Side-chain requirements of a minibinder directed at a flavoprotein domain

A surface that mixes positive charge, nonpolar side chains and exposed backbone asks a binder to provide several kinds of chemistry within a small area. The site considered here, on a flavoprotein domain-containing protein from the PVC group, posed this problem, with lysines and arginines lying among aromatic rings and loops. All structures and changes in binding described below came from computation rather than experiment.

The target sequence was: MKPKVLVGVSGGVAAYKAADVVSQLVKAGCDVRVVMTESATKFVGPASFAALTQEKVLMSMFPESNSGGMDIIYPHLYPATEADAFLVIPATANTIAKIAHGLGDDLVSCSALSLKADCKRIFCPAMNFQMWENPVVQDNVKKLLHYGWHQVGPEKGRLACGTSGYGRLSSQTAITQIVLNSVF

The starting 70-residue minibinder was: MTAKELLDDDEFLMDLMQLPDDEAAAVFKALQGVNPTPGDIETARAAIKAFFEKKGESITPAEIDSILGL

Backbone model:
């Protein structure tokens, strides 16, 4: 039986890198579904994910109607309750905060609230260095760790001032391997 | 250098991560050719120019526009 992996794509520069991870997971034999925040579509088109997974990409809380609100009554288009793993890539400061505090007002944070108890939970932080150093962001990260989320990254990257700082998304191969290890 | 190669460059992406999100999104629209406004294109020109200058490399406006498909 193929492992079911839900991939939540948040808005940020690193969202562009999620397509390679999805491709690698599909090639490795996972049944992959993708949910995106509205802001993620500003960085990567949902058509890229639809082509890779051969499935619809969910972007609206109300499938096909865009009426607003939460769509938890649409089980065949609502993959979170069936996922064996949920991967958030990138995990932005905003998405980390929402998950840490049980907010569910976008599809990624709503999916995080709907996971079955034994679903593996993986998040890949990516944000600018100043946000990563912010103690409030670090407290929210600690809260996810306390709730059993597995953190992958962030990595150091070169800053504009010529020094280095944390905030870069981990390599797509490393992220893929962590997800595969969690479900195989 | 192509637009795809630039979007795959981790150093370029780190530079974009230091911008406000609306400016980073404008660069992505221009490099991907997704109906960019003239403002999106100008933001992308500035980001590409800054990236090459930071590396100690010169790049002409014509070369930047070639990357952007203009």
């Amino acid at each position: 039986m193929k492992p079911k992996v839900l991939v939540g794509v948040s808005g940020g520069v690193a969202a562009y890198k999620a397509a390679d991870v999805v491709s690698q997971l599909v090639k490795a034999g996972c049944d992959v579904r993708v949910v995106m925040t509205e802001s993620a579509t500003k960085f990567v088109g949902p058509a890229s994910f639809a082509a890779l997974t051969q499935e619809k990409v969910l972007m609206s809380m109300f499938p096909e109607s865009n009426s607003g609100g939460m769509d938890i009554i649409y089980p065949h288009l609502y993959p979170a309750t069936e996922a064996d793993a949920f991967l958030v890539i990138p995990a932005t400061a905003n998405t980390i905060a929402k998950i840490a505090h049980g907010l569910g007002d976008d599809l990624v944070s709503c999916s995080a609230l709907s996971l079955k108890a034994d679903c593996k939970r993986i998040f890949c932080p990516a944000m600018n260095f100043q946000m990563w150093e912010n103690p409030v962001v670090q407290d929210n990260v600690k809260k996810l760790l306390h709730y059993g989320w597995h953190q992958v990254g962030p990595e150091k990257g070169r800053l504009a001032c010529g020094t280095s700082g944390y905030g870069r998304l981990s390599s797509q191969t490393a992220i893929t391997q962590i997800v595969l290890n969690s479900v195989f | 250098m192509t637009a795809k190669e630039l979007l795959d460059d981790d150093e370029f992406l780190m530079d974009l991560m230091q911008l406000p999100d609306d400016e980073a999104a404008a660069v992505f629209k221009a490099l991907q050719g997704v109906n960019p406004t003239p403002g999106d294109i100008e933001t992308a020109r500035a980001a590409i120019k800054a990236f090459f200058e930071k590396k100690g490399e010169s790049i002409t406006p014509a070369e930047i526009d070639s990357i952007l498909g203009l």

In the starting model, binder helix 2 ran across target Val13, Lys17, Met127, Asn128, Gly157, Arg158 and Arg168. Helices 1 and 3 met target Tyr16, helix 3 also covered Lys42 and Phe43, and helix 4 reached Ala160. Each candidate carried one edit to the working design, the best sequence at that point, and was compared with it.

(1) In terms of predicted binding, p.Lys54Leu made the binder superior to the starting design. Both side chains rested against target Ala160 from helix 4, but leucine plausibly suited that nonpolar neighbour better than a charged lysine did. The edit was carried forward.

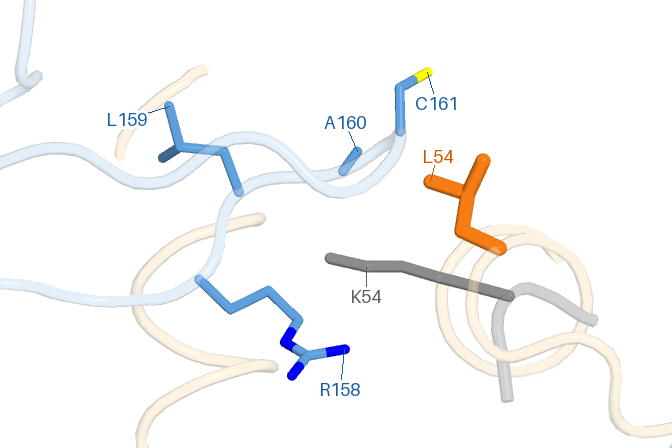
The p.Lys54Leu edit, with the old side chain in gray, the new one in orange and target Arg158, Leu159, Ala160 and Cys161 in blue. In every panel, a dashed line is a polar contact in that particular model; the text follows the consensus of the predictions, so the two can differ.

(2) According to the model, p.Val34Leu probably made little difference to binding. This loop valine had no stable partner on the target, and leucine only grazed target Gly45. Binder Gln32 gained a contact with target Tyr16 without evident benefit, and valine was retained.

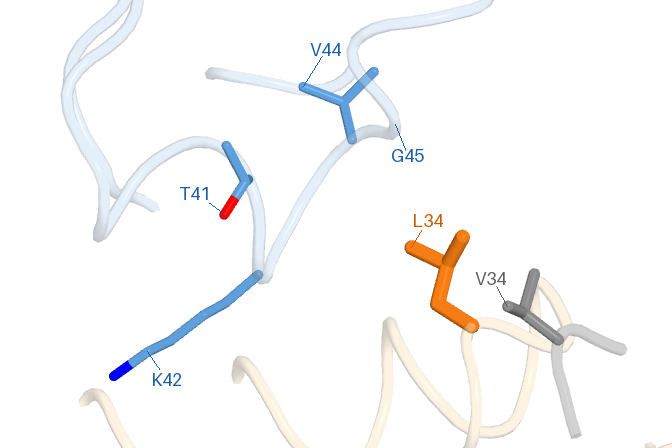
The p.Val34Leu edit near target Thr41, Lys42, Val44 and Gly45.

(3) Relative to the working design, p.Ala25Ile was expected to bind far worse. Alanine in helix 3 had lain against target Phe43, whereas the isoleucine candidate could not be placed reliably. A branched side chain may have been too bulky for so close an approach.

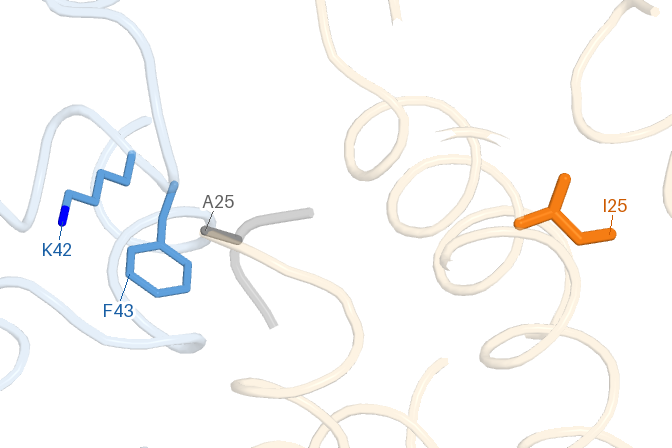
The p.Ala25Ile edit laid onto the earlier pose, beside target Lys42 and Phe43.

(4) In the computational screen, p.Ala25Leu was predicted to weaken binding greatly. The contact between alanine and target Phe43 again gave way to an uncertain binding arrangement. Moving the branch further from the backbone did not help, which pointed to size as the difficulty, and alanine stayed.

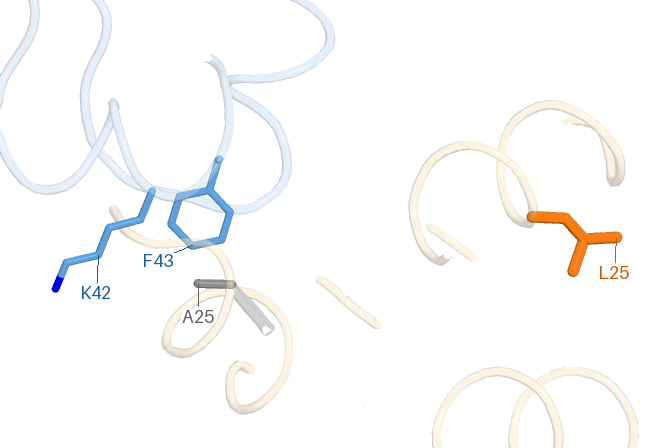
The p.Ala25Leu edit superimposed on the earlier pose, with target Lys42 and Phe43.

(5) For the p.Leu13Lys candidate, predicted affinity fell sharply. Leucine in helix 2 had nestled against target Val13 and Lys17, and no dependable complex emerged with lysine. The edit presumably sacrificed hydrophobic packing while bringing two positive charges together, and it was discarded.

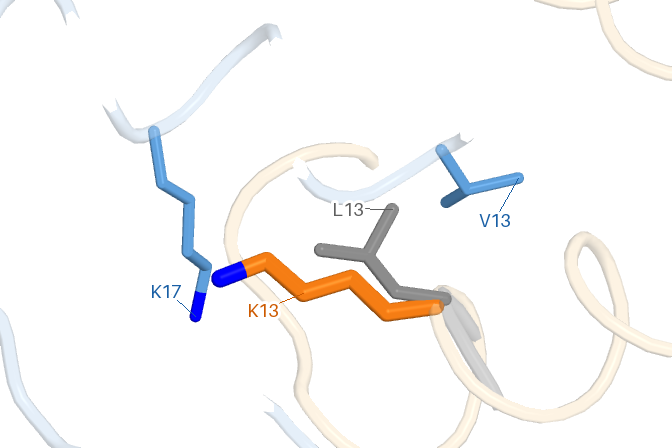
The p.Leu13Lys edit laid onto the earlier pose, with target Val13 and Lys17.

(6) In modelled binding, p.Lys29Arg made the binder far superior to the working design. Neither residue held a steady target contact from this helix 3 position, so local contacts did not explain the gain. Elsewhere, binder Asp15 settled against target Ala160 and hydrogen-bonded to its backbone, while binder Gln18 met target Leu159. The benefit may therefore have been indirect. The edit was carried forward.

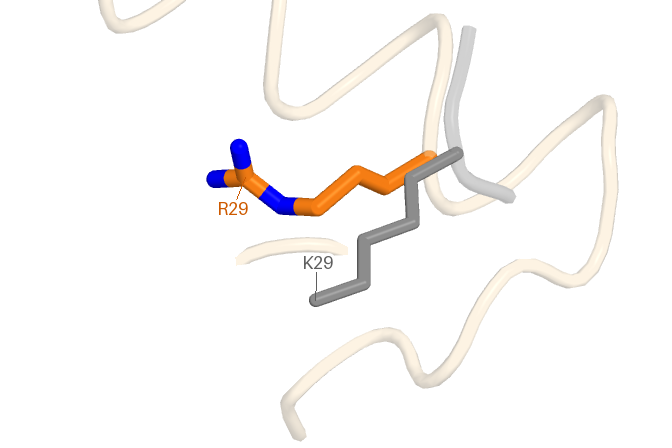
The p.Lys29Arg edit, with no target residue close enough to be drawn.

(7) The model indicated that p.Lys55Met probably impaired binding. Lysine in helix 4 had leaned on target Ala160, whereas methionine merely brushed Arg158. Binder Asp10 lost its salt bridge to target Arg168, and binder Asp15 left Ala160 to pair with Arg158. New hydrogen bonds involving target Lys17 and Arg158 apparently did not compensate, and lysine was kept.

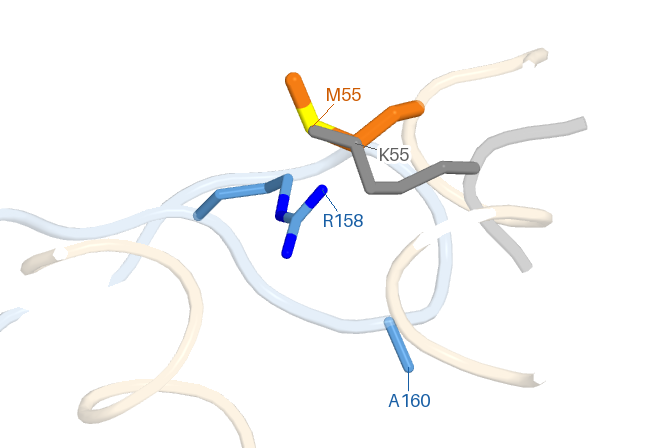
The p.Lys55Met edit beside target Arg158 and Ala160.

(8) Compared with the working design, p.Asp10Trp was expected to bind much more weakly. Aspartate in helix 2 had formed salt bridges with target Lys17 and Arg168, and the tryptophan candidate found no convincing position on the target. A large neutral ring could not supply that charge pairing, a likely reason for the loss.

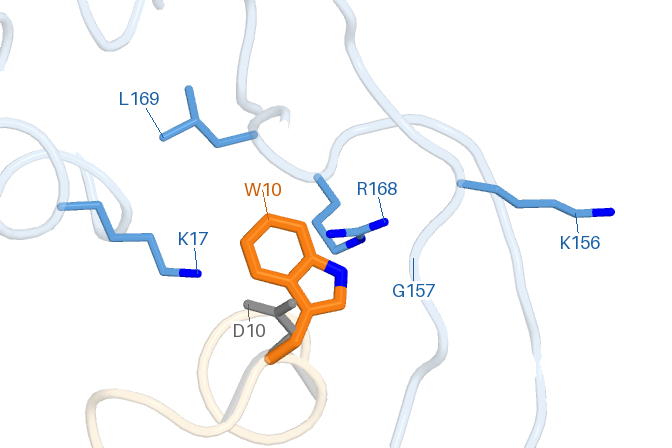
The p.Asp10Trp edit laid onto the earlier pose, near target Lys17, Gly157 and Arg168.

(9) The screen predicted that p.Gln18Met would weaken binding. Glutamine in helix 2 had touched target Leu159, while methionine lay against Asn128 and Phe129 instead. The new packing seemed a poor exchange for the original contact or the polar amide, and glutamine remained.

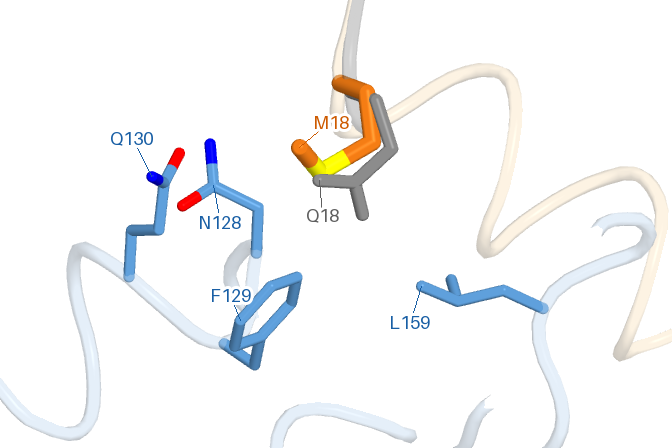
The p.Gln18Met edit among target Asn128, Phe129, Gln130 and Leu159.

(10) With p.Asp15Ile, computed affinity dropped steeply. Aspartate in helix 2 had hydrogen-bonded to the backbone of target Ala160, which an isoleucine side chain cannot do, and the replacement made no lasting contact. Binder Gln18 and Phe51 also parted from target Leu159 and Ala160, and binder Leu54 exchanged target Cys161 for Arg158. The aspartate may thus have helped to align this part of the interface, and it was retained.

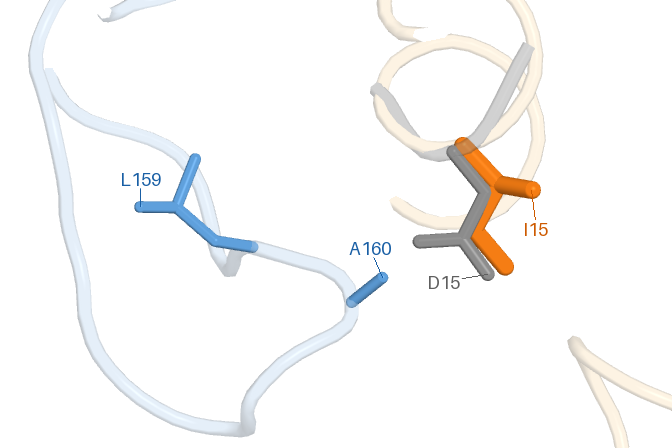
The p.Asp15Ile edit beside target Leu159 and Ala160.

(11) As judged by predicted binding, p.Phe28Met made the binder superior to the working design. Phenylalanine in helix 3 had contacted target Val13, Tyr16 and Phe43, whereas methionine kept only Tyr16. However, binder Asp21 now reached target Phe43 and binder Arg29 hydrogen-bonded to the backbone of target Lys42, although binder Leu54 lost target Cys161. The slimmer, flexible side chain perhaps let helix 3 settle more favourably. The edit was carried forward.

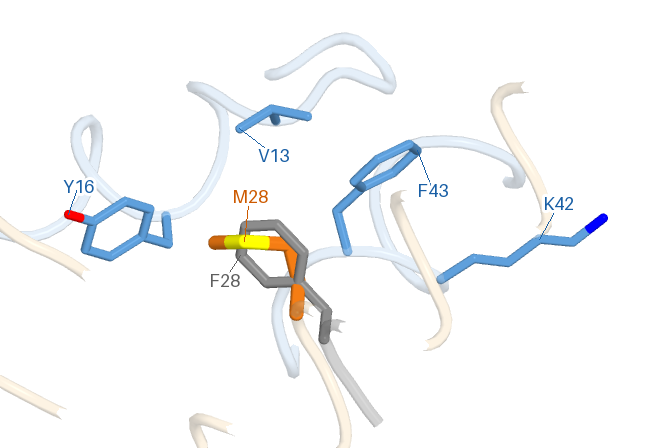
The p.Phe28Met edit among target Val13, Tyr16, Lys42 and Phe43.

(12) By the same calculations, p.Leu54Ala probably impaired binding. Alanine preserved the helix 4 contact with target Ala160 and added Cys161, so its partners alone did not explain the decline. Amid mixed changes elsewhere, binder Leu7 and Met17 lost backbone hydrogen bonds to target Tyr16 and Asn128. Leucine, which may have buried more nonpolar surface, was kept.

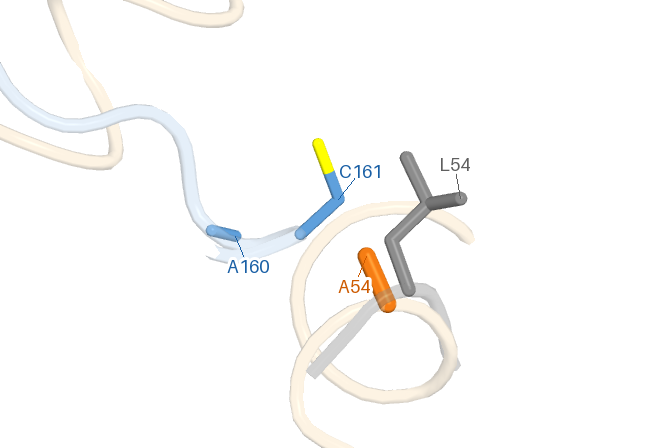
The p.Leu54Ala edit beside target Ala160 and Cys161.

(13) Relative to the working design, p.Asp10Gln was predicted to bind far worse. Glutamine still lay against target Arg168 but formed neither of aspartate's salt bridges, and helix 2 also lost hydrogen bonds to target Ala160 and Asn128. Together with the tryptophan result, this suggested that the position needed negative charge and that polarity alone was insufficient.

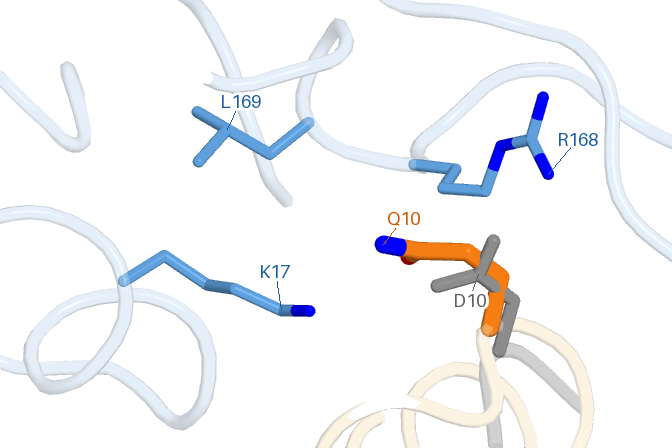
The p.Asp10Gln edit near target Lys17, Arg168 and Leu169.

(14) In the screen, p.Met17His was predicted to leave binding essentially unchanged. Histidine reproduced methionine's packing from helix 2 against target Val13, Met127 and Asn128, kept the backbone hydrogen bond to Asn128 and added Ala126. Either side chain appeared to fill this space adequately, and the working design kept methionine.

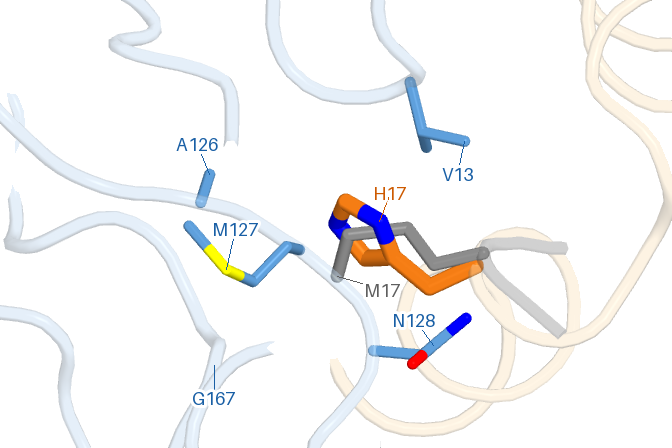
The p.Met17His edit among target Val13, Ala126, Met127 and Asn128.

(15) For the p.Met14Asn candidate, modelled affinity fell. Methionine in helix 2 had spanned target Gly157 and Arg168. The shorter asparagine kept Gly157 and hydrogen-bonded to the Arg158 backbone, but no longer reached Arg168. Binder Asp10 also lost its salt bridge to that arginine, suggesting that methionine supported the neighbouring charge pair. The edit was dropped.

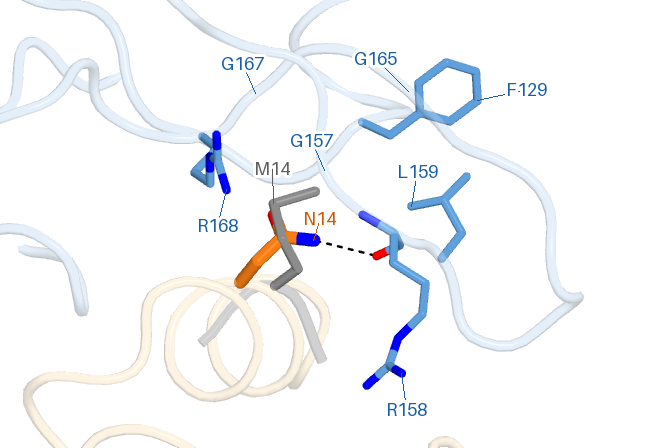
The p.Met14Asn edit near target Gly157, Arg158 and Arg168.

(16) In terms of computed binding, p.Ala25Trp made the binder far inferior to the working design. Tryptophan touched target Lys42 and Phe43 as alanine had, but binder Leu7 and Asp15 lost their hydrogen bonds to target Tyr16 and Ala160, while new contacts formed at Lys17. The ring probably displaced the binder, consistent with the poor tolerance of isoleucine and leucine here.

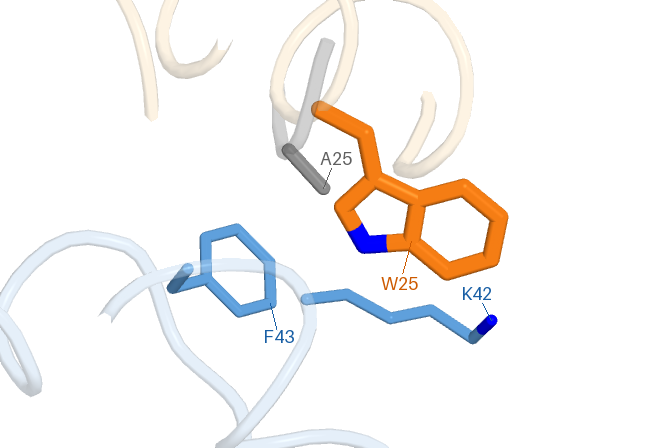
The p.Ala25Trp edit beside target Lys42 and Phe43.

(17) Repeated in the working design that now contained Met28, p.Asp15Ile was again predicted to impair binding severely. Isoleucine gave up aspartate's hold on target Ala160 and found no stable substitute. Binder Phe51 again left Ala160, and binder Leu7 and Arg29 lost hydrogen bonds to the target. The preference for aspartate thus held in both backgrounds.

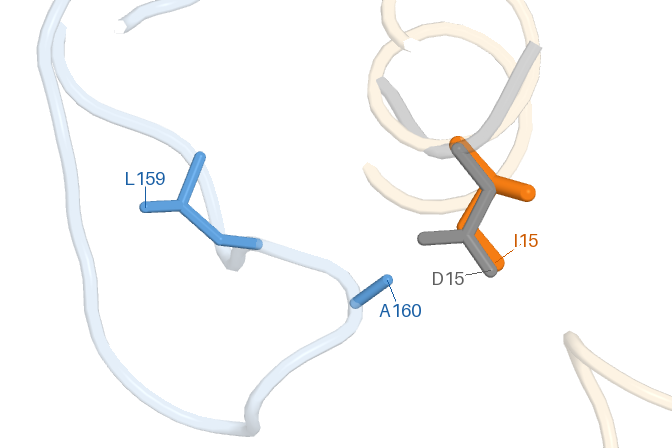
The p.Asp15Ile edit with target Leu159 and Ala160.

(18) Against the working design, p.Met14Arg was expected to bind far worse. Arginine abandoned methionine's contacts with target Gly157 and Arg168 for Arg158 and Leu159. Although it hydrogen-bonded to the Arg158 backbone, it brought its charge close to that of the same residue, and binder Asp15 and Phe51 lost target Ala160. Repulsion plausibly compounded the loss of packing already seen with asparagine, and methionine was retained.

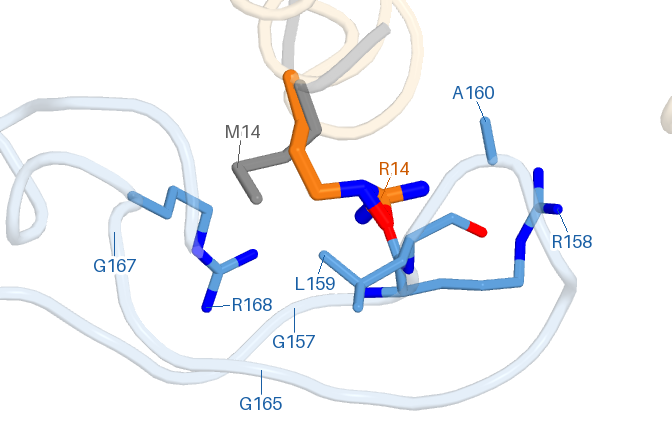
The p.Met14Arg edit near target Gly157, Arg158, Leu159 and Arg168.

The best design overall combined p.Lys54Leu, p.Lys29Arg and p.Phe28Met. It was predicted to bind far better than the starting design, and its interface was modelled with confidence.

Its sequence was: MTAKELLDDDEFLMDLMQLPDDEAAAVMRALQGVNPTPGDIETARAAIKAFFELKGESITPAEIDSILGL

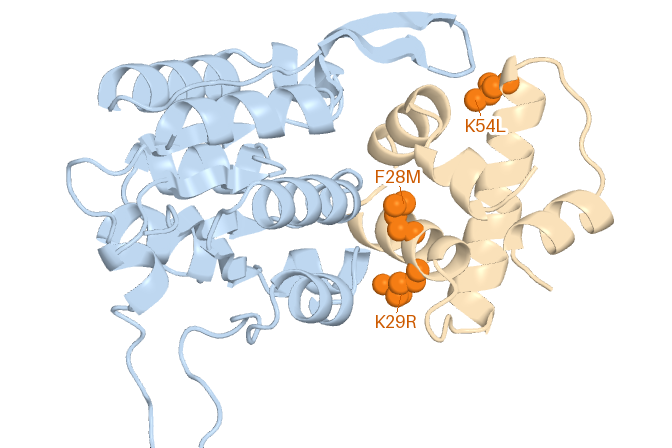
The whole final complex, with the target in pale blue, the binder in pale orange and side chains that differ from the start as orange spheres.

Taken together, the predictions favoured an interface carried by binder helix 2, with Asp10 offering negative charge to target Lys17 and Arg168, and Asp15 accepting a backbone hydrogen bond from target Ala160. Between them, the binder fared best with nonpolar Leu13 against target Val13 and a long, uncharged Met14 across target Gly157 and Arg168. Binder position 17 accepted methionine or histidine, while position 18 preferred glutamine, which hydrogen-bonded to target Gln130 in the final model.

On the binder's flanking helices, the predictions favoured a small Ala25 against target Phe43, a flexible Met28 beside target Tyr16, arginine at position 29, and Leu54 and Lys55 around target Ala160. They argued against bulk at binder position 25, positive charge at 13 or 14, and neutral replacements for Asp10 or Asp15.